The target is a DUF4920 domain-containing protein from Cytophagales.

Target sequence: MRKLFYIGISALLLTACQQKEVKNEQAVVAEEAVYESFGATISDDQAAPVAELIAMPGDSAYTKVRGTIVEVCQAKGCWMKLDLGNNETMRVTFKDYGFFVPKDAKGREVVIEGVALKSLTPVEELQHYAKDAGKTAEEIAAIIEPVQELSFEAVGVLMR

Starting binder sequence: QNYLSPEEQKEFKYYYEKVKKDKEMRYIMREFGKKIKRAKKRGNAKLVRELLRKLLAVYKHFAQ

Predicted complex (target, then binder):
Amino acid sequence: MRKLFYIGISALLLTACQQKEVKNEQAVVAEEAVYESFGATISDDQAAPVAELIAMPGDSAYTKVRGTIVEVCQAKGCWMKLDLGNNETMRVTFKDYGFFVPKDAKGREVVIEGVALKSLTPVEELQHYAKDAGKTAEEIAAIIEPVQELSFEAVGVLMR
Amino acid sequence: QNYLSPEEQKEFKYYYEKVKKDKEMRYIMREFGKKIKRAKKRGNAKLVRELLRKLLAVYKHFAQ
Repeated sequence: MRKLFYIGISALLLTACQQKEVKNEQAVVAEEAVYESFGATISDDQAAPVAELIAMPGDSAYTKVRGTIVEVCQAKGCWMKLDLGNNETMRVTFKDYGFFVPKDAKGREVVIEGVALKSLTPVEELQHYAKDAGKTAEEIAAIIEPVQELSFEAVGVLMR
Repeated sequence: QNYLSPEEQKEFKYYYEKVKKDKEMRYIMREFGKKIKRAKKRGNAKLVRELLRKLLAVYKHFAQ
């Protein structure tokens, strides 16, 4: 009777301990995916979804966001665009152009830290850009409202 | 006013000529130009030199 009783208790305790630790270690490893780093060293702690910048108060903020790359500059990787949802994007440049990102980074996830900026492009400037792009007189005349743009100057980038 | 040494000026001209036709480099030069103009208006010669040296480093990167 004593042998069977001790075996049953010991097996139950070991099974519970192994199951809990294995699940926690797997979850921790899965959440600590390796990043490639560019620019200043940053962490992914408390990065907000990039789309939250659409509603940011004021014209600028120092912040940390996460998002998905939808386009990269094919010359030298000197800018990228992040998905904001609803077919909208945010242009990201890098502090003093001191670092760039790989040209093949489309589709990767990033964490960026730096300055978010809301800017307003006036009608006259939009019409100038349209004329330089070869738009017709009708297309240029249809530009009647300024465009607010969201951009970001990153001091650091984590990419995976 | 000459913010860079004669050797730095020669290096600046050399790399500028290599990269001046790149449209992304033209955009970058315009952004640096705004910052440099502002620093000159403030009489901040140290910042002007710093910005010119950073721009030279970007030129070198584009020329690779």

Every structure and binding outcome here is predicted by computation rather than measured.

## Step 1: Y27→L + K54→A

Y27, in the binder's second helix, grazes target R91 and Y97, while K54, in its third, forms a salt bridge with target D96. Is there reason to worry that Y27→L + K54→A might wreck binding?

Yes, binding is predicted to worsen sharply, and the binder can no longer be placed reliably. Alanine cannot pair with a carboxylate, so the lost salt bridge is a likely cause, though leucine may contribute. The starting design remains the baseline.

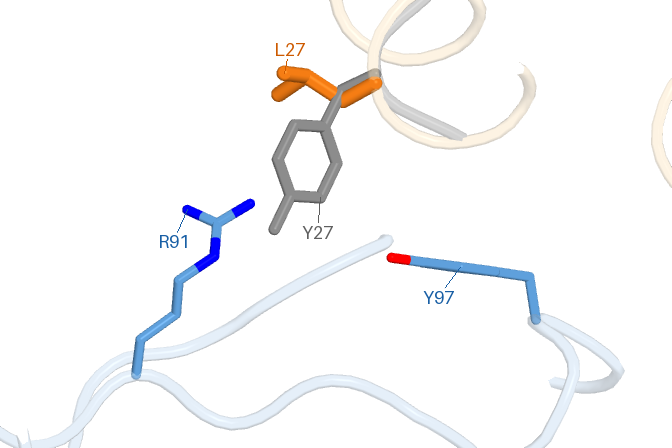
Y27→L near R91 and Y97, with the old side chain gray, the new one orange and target residues blue. Throughout, dashed lines are the polar contacts of just the one model drawn; the text goes by what most predictions agree on, which may be fewer bonds.

## Step 2: H61→Y + F62→L

At the end of the binder's third helix, H61 and F62 both touch target F100, and F62 also meets K76. Does H61→Y + F62→L push affinity up or down?

Far down, by prediction, with no dependable bound structure. Tyrosine needs more room than histidine and leucine lacks a flat ring, so either could spoil the fit against these target loop residues. Both are discarded.

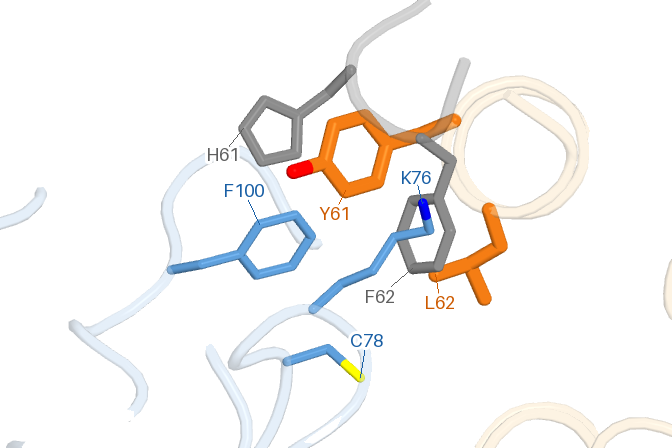
H61→Y and F62→L beside target K76, C78 and F100.

## Step 3: F32→L + F62→M

F32, in the binder's second helix, rests against target D96, and F62 against K76 and F100. Would the binder bind better or worse after F32→L + F62→M?

Much worse, the model suggests, and its position becomes uncertain. Both replacements are hydrophobic, which hints that shape matters as well as greasiness at one site or both. The baseline stands.

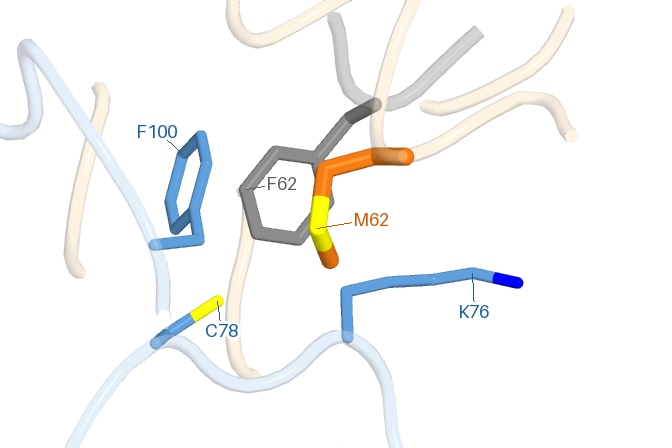
F62→M with target K76, C78 and F100.

## Step 4: Y27→R + F32→M

Binder Y27 only brushes target R91 and Y97, and F32 lies on D96. Should we fear for binding with Y27→R + F32→M?

No, the pair is expected to enhance it and becomes the baseline. R27 lies against target R91 despite their like charges, and M32 reaches both D96 and Y97. Elsewhere, binder E31 gains contact with Y97, V58 meets F100 and H61 hydrogen-bonds to the K76 backbone, while F62 leaves F100. Flexible methionine may let the helix settle more closely, but its share cannot be separated from arginine's.

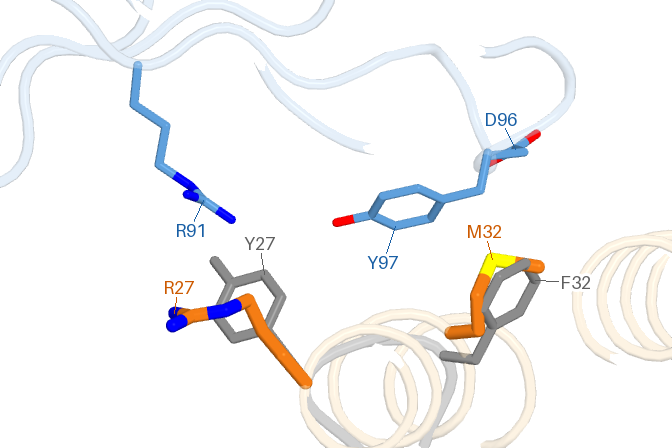
Y27→R and F32→M among target R91, D96 and Y97.

## Step 5: K35→E + F62→Y

From the binder's second helix, K35 forms salt bridges with target D96 and E153. F62 now touches K76 and C78. Which way does K35→E + F62→Y move affinity?

Predicted affinity falls steeply, and no convincing complex emerges. Glutamate beside two acidic residues would turn attraction into repulsion, though the tyrosine hydroxyl could also be at fault. Neither change is kept.

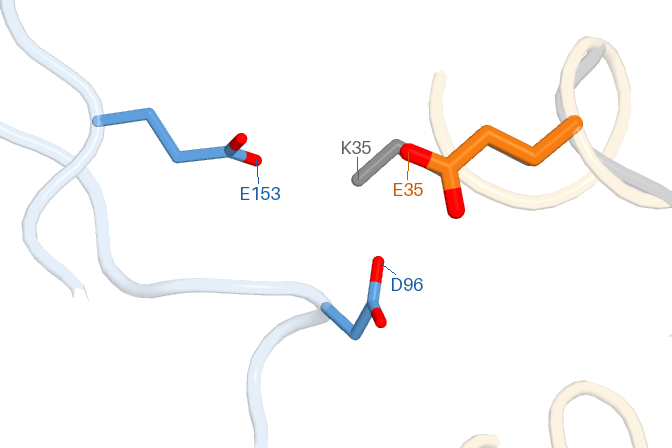
K35→E near target D96 and E153.

## Step 6: E24→W + K54→R

E24, early in the binder's second helix, touches target C73, A75 and C78 and hydrogen-bonds to W79. K54 pairs with D96. Is binding better or worse after E24→W + K54→R?

Far worse in the prediction, which leaves the binder's placement unresolved. Tryptophan probably crowds the loop and cannot accept the hydrogen bond as a carboxylate does, while arginine keeps the charge but alters its geometry. The baseline is unchanged.

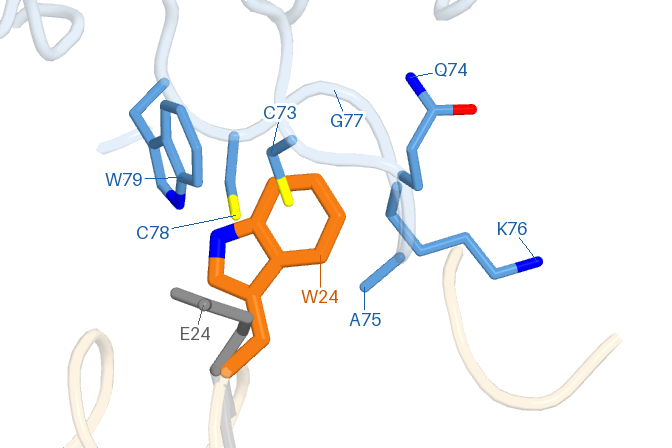
E24→W against the target stretch from C73 to W79.

## Step 7: E31→M + F62→Y

E31, in the binder's second helix, leans on target Y97 and hydrogen-bonds to it. F62 sits by K76 and C78. Might E31→M + F62→Y ruin binding?

Yes, a large loss is predicted, with no trustworthy docking position. Methionine is a poor substitute for a hydrogen-bonding carboxylate, but F62→Y also appeared in step 5, so the blame is unclear. Both are dropped.

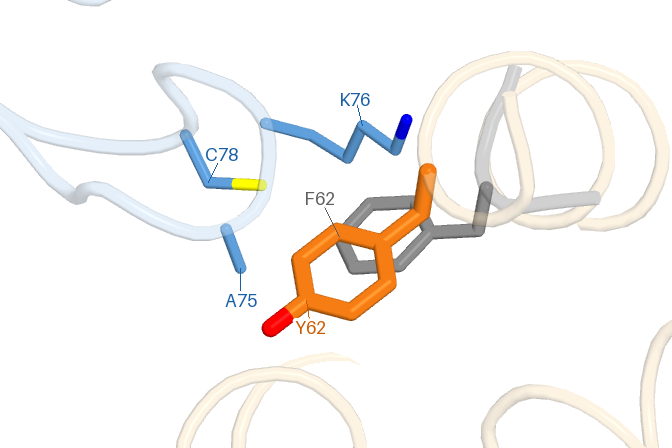
F62→Y next to target A75, K76 and C78.

## Step 8: E31→D + V58→N

Binder E31 hydrogen-bonds to target Y97, while V58, in the third helix, touches Y97 and F100. Does E31→D + V58→N raise or lower affinity?

It raises the computed affinity, giving a new baseline. D31 keeps both the contact and the hydrogen bond with Y97, and N58 bonds to that residue's backbone. Binder L51 now meets D96 and F62 regains F100, although E24 loses A75, R27 loses its direct contact with R91, and I28 loses C78. Holding Y97 with polar groups from both helices plausibly outweighs these losses, but neither change is tested alone.

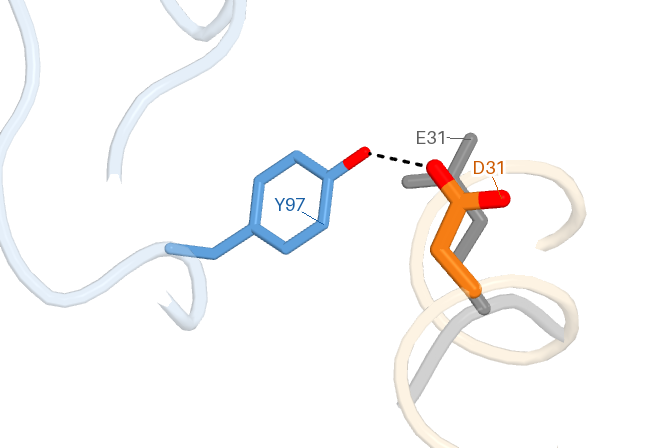
E31→D beside target Y97.

## Step 9: D31→R + L51→Y

Binder D31 hydrogen-bonds to target Y97, and L51, in the third helix, rests on D96. Would D31→R + L51→Y make a better or worse binder?

A much worse one, according to a prediction that finds no clear binding arrangement. Arginine replaces a short hydrogen-bond acceptor with a long donor, and tyrosine may be too bulky beside D96. The baseline holds.

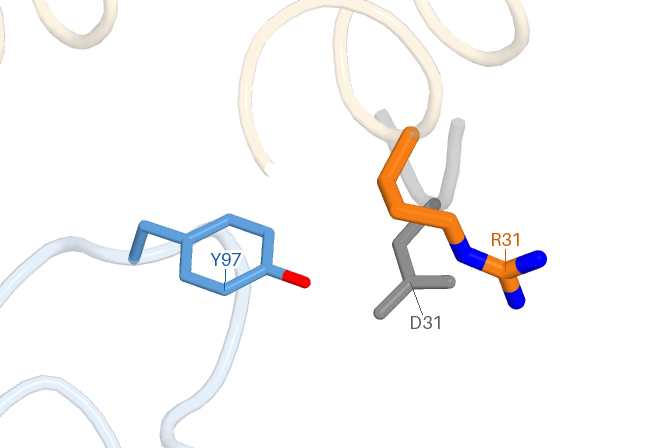
D31→R with target Y97.

## Step 10: I28→Y + M32→R

One turn apart on the binder's second helix, I28 and M32 both touch target Y97, and M32 also touches D96. Is I28→Y + M32→R a threat to binding?

Yes, modelled binding deteriorates badly and the complex becomes uncertain. Arginine might seem a good partner for D96, but adding a charge and a large ring here may disrupt a snug hydrophobic fit around Y97. The pair is set aside.

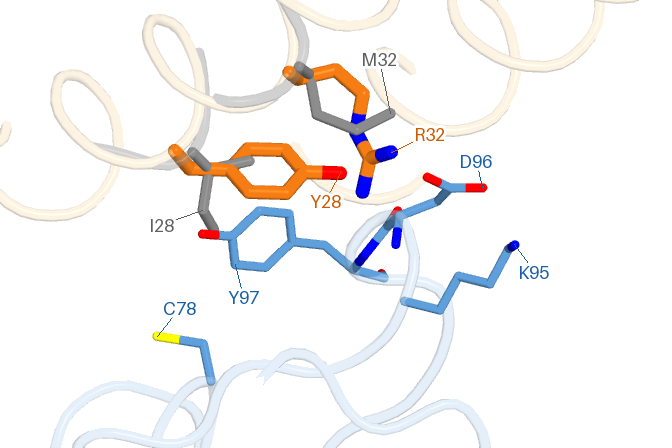
I28→Y and M32→R near target C78, D96 and Y97.

## Step 11: K54→R + F62→L

Binder K54 makes its salt bridge to target D96, and F62 contacts K76 and F100. Should affinity go up or down with K54→R + F62→L?

Down a long way, the calculation indicates, with no credible placement. Each change has already appeared in an unfavorable pair. Lysine's slim tip or phenylalanine's ring may be hard to replace, but this step cannot say which. The baseline stays.

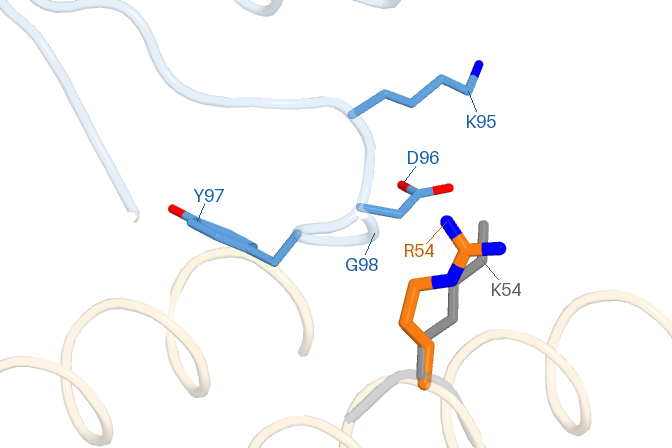
K54→R beside target K95, D96, Y97 and G98.

## Step 12: K54→H + N58→Q

On the binder's third helix, K54 pairs with target D96 and N58 hydrogen-bonds to the Y97 backbone. Does the binder fare better or worse with K54→H + N58→Q?

Predicted binding is far worse, and no firm bound structure is found. Histidine is shorter than lysine and mostly uncharged, while glutamine's extra carbon may carry its amide past the backbone partner. Neither is retained.

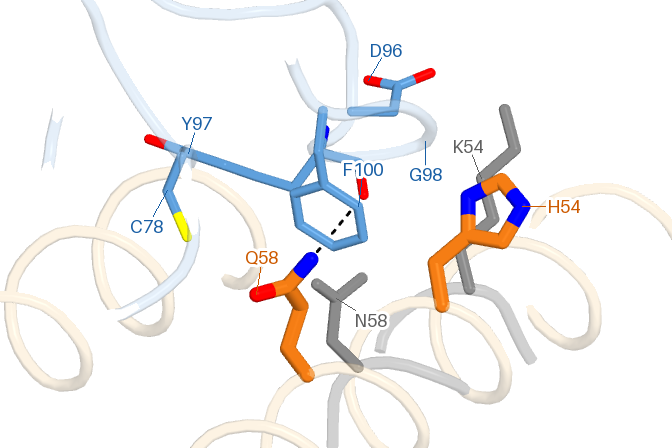
K54→H and N58→Q around target D96, Y97 and F100.

## Step 13: M32→I + N58→S

Binder M32 lies across target D96 and Y97, and N58 holds the Y97 backbone. Should M32→I + N58→S worry us?

Yes, binding is expected to suffer heavily, and the model cannot settle on a complex. Branched isoleucine may not follow methionine's path, and serine may be too short for the hydrogen bond. The baseline carries on.

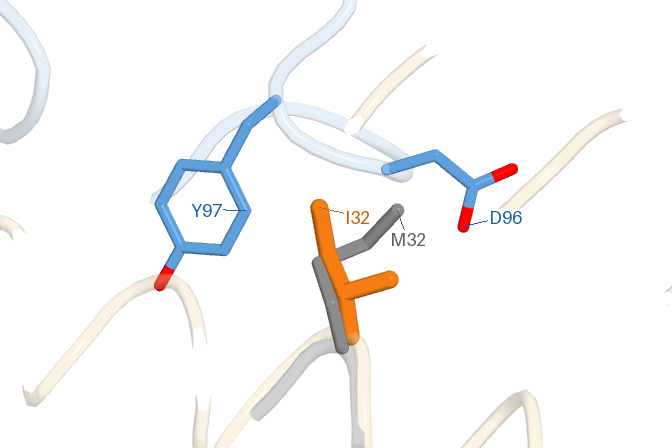
M32→I near target D96 and Y97.

## Step 14: R27→P + F62→Y

Binder R27 sits near the like-charged target R91, and F62 touches K76 and F100. Does R27→P + F62→Y send affinity higher or lower?

Much lower, as modelled, with the binder's position in doubt. Proline removes a possible repulsion but probably distorts the second helix. F62→Y is also suspect, having accompanied a large loss in every pairing. Both are rejected.

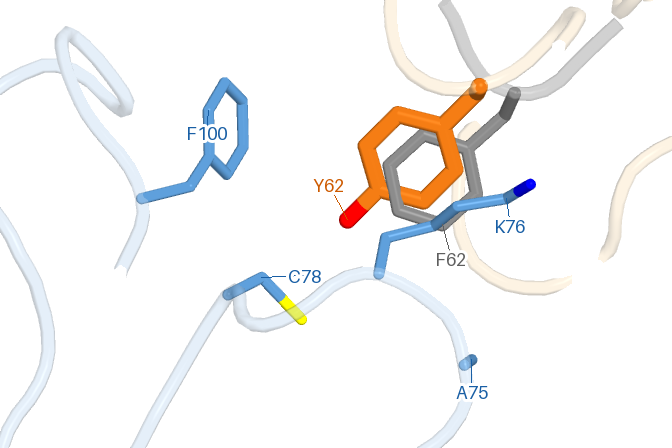
F62→Y among target A75, K76, C78 and F100.

## Step 15: E24→W + M32→N

Binder E24 touches target C73 and C78 and hydrogen-bonds to W79, while M32 covers D96 and Y97. Will binding be better or worse after E24→W + M32→N?

Considerably worse, the prediction says, and no reliable interface forms. Tryptophan may again crowd the loop, and short, polar asparagine would offer Y97 less hydrophobic surface. The baseline is kept.

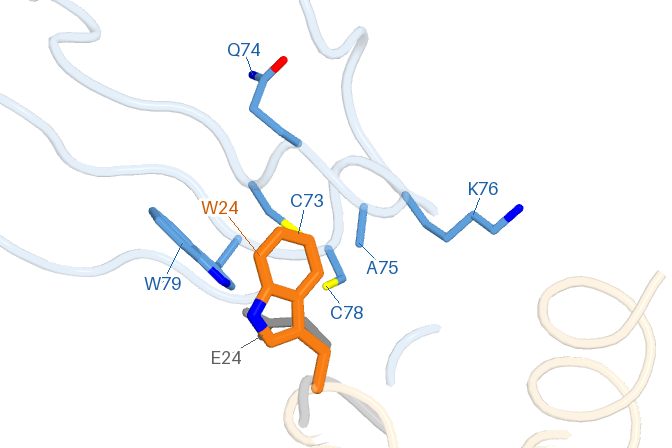
E24→W by target C73, A75, C78 and W79.

## Step 16: K35→T + H61→L

Binder K35 bridges to target D96 and E153, and H61 touches K76 and F100. Could K35→T + H61→L wreck binding?

Yes, it is predicted to weaken greatly, although a bound arrangement is still modelled. T35 has no lasting contact with the target, and L61 keeps F100 but loses K76. The missing salt bridges are a likely cause, possibly compounded by the lost K76 contact. Neither change goes forward.

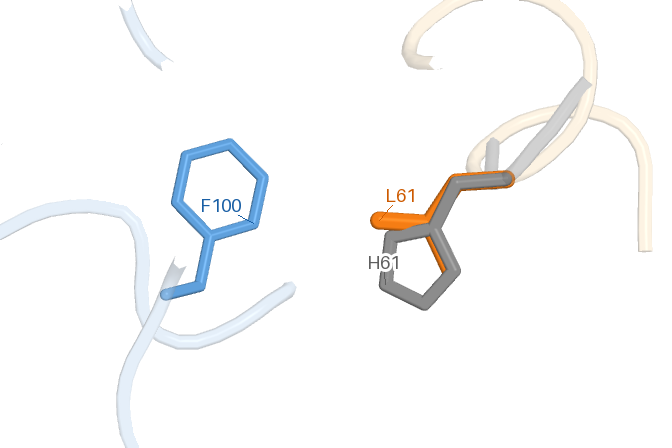
H61→L against target F100.

## Step 17: D31→Q + N58→Q

Binder D31 and N58 both hydrogen-bond to target Y97, the latter through its backbone. Is affinity pushed up or down by D31→Q + N58→Q?

Sharply down in the computation, which gives no secure placement. Length alone seems an unlikely problem at position 31, where glutamate also bonded to Y97. Losing the charge there, or overreaching at 58, is more plausible. The baseline remains.

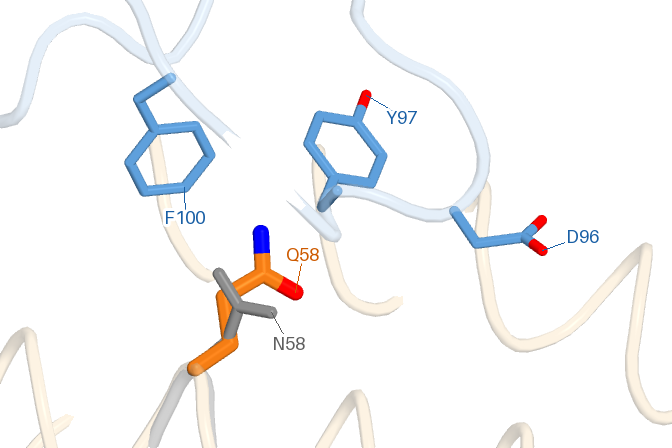
N58→Q near target D96, Y97 and F100.

## Step 18: E24→D + L47→R

Binder E24 touches target C73 and C78 and hydrogen-bonds to W79. L47, in the third helix, has no consistent target contact. Would binding be better or worse after E24→D + L47→R?

Better, by prediction, and this becomes the baseline. D24 gives up C73 but keeps C78 and the W79 bond, while R47 forms a salt bridge with D96. Binder R26 also reaches A133, and R27 regains R91 and pairs with E149. The new salt bridges could explain the gain, though the two changes cannot be credited separately.

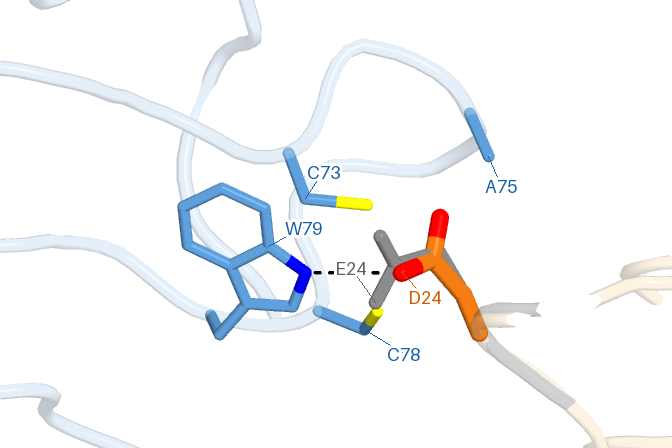
E24→D with target C73, A75, C78 and W79.

## Step 19: D24→I + D31→K

Binder D24 touches target C78 and hydrogen-bonds to W79, and D31 bonds to Y97. Is D24→I + D31→K cause for concern?

Yes, expected binding drops drastically, and the binder has no well-defined position. Neither new side chain can accept a hydrogen bond, so both polar anchors are probably lost. The baseline is left as it is.

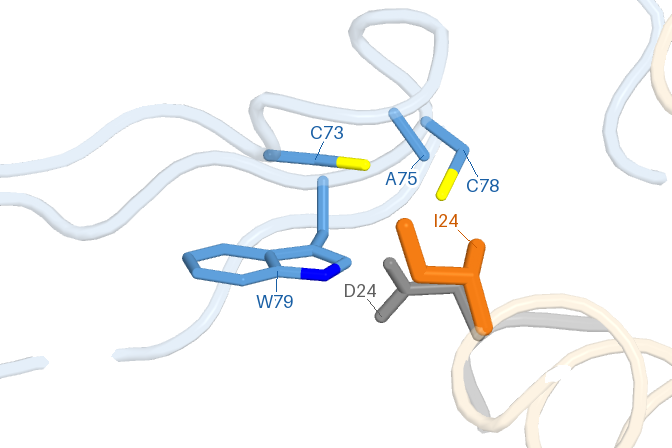
D24→I beside target C73, A75, C78 and W79.

## What the predictions favor

The best design comes from step 18 and carries E24→D + Y27→R + E31→D + F32→M + L47→R + V58→N. It is predicted to bind far better than the start, with a confidently modelled interface.

Final binder sequence: QNYLSPEEQKEFKYYYEKVKKDKDMRRIMRDMGKKIKRAKKRGNAKRVRELLRKLLANYKHFAQ

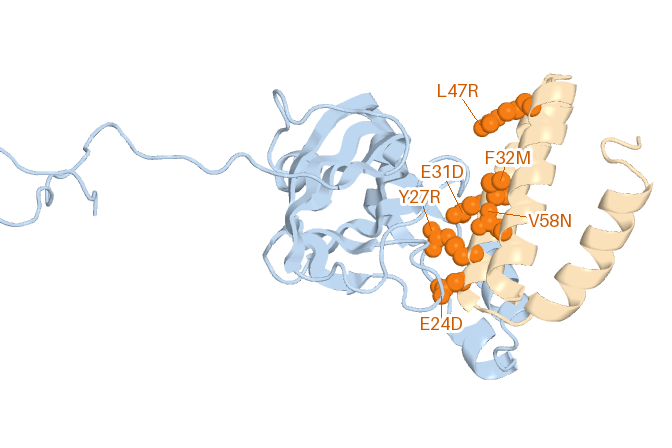
The final complex, with the target pale blue, the binder pale orange and side chains that differ from the start as orange spheres.

The predictions favor a binder that surrounds the target's D96 and Y97. D96 takes positive charges from binder K35, R47 and K54, with K35 also reaching E153. Y97 suits hydrophobic I28 and flexible M32, together with a carboxylate at 31 and asparagine at 58 for hydrogen bonds.

The neighboring target loop favors a carboxylate at binder position 24 for W79, while H61 and F62 cover K76 and F100. At the edge, binder R27 pairs with target E149, K34 pairs with E125 and bonds to Y129, and R26 and R30 touch A133 and Y129 respectively.

The predictions argue against removing the positive charge at 35, putting hydrophobic residues at 24, losing the acid at 31, or placing proline in the second helix. Even mild substitutions for M32, K54, N58, H61 or F62 accompany large predicted losses. Because every change comes in a pair, these are inferred preferences, but together they favor preserving side-chain shape and hydrogen bonds at the center and adding complementary charge around it.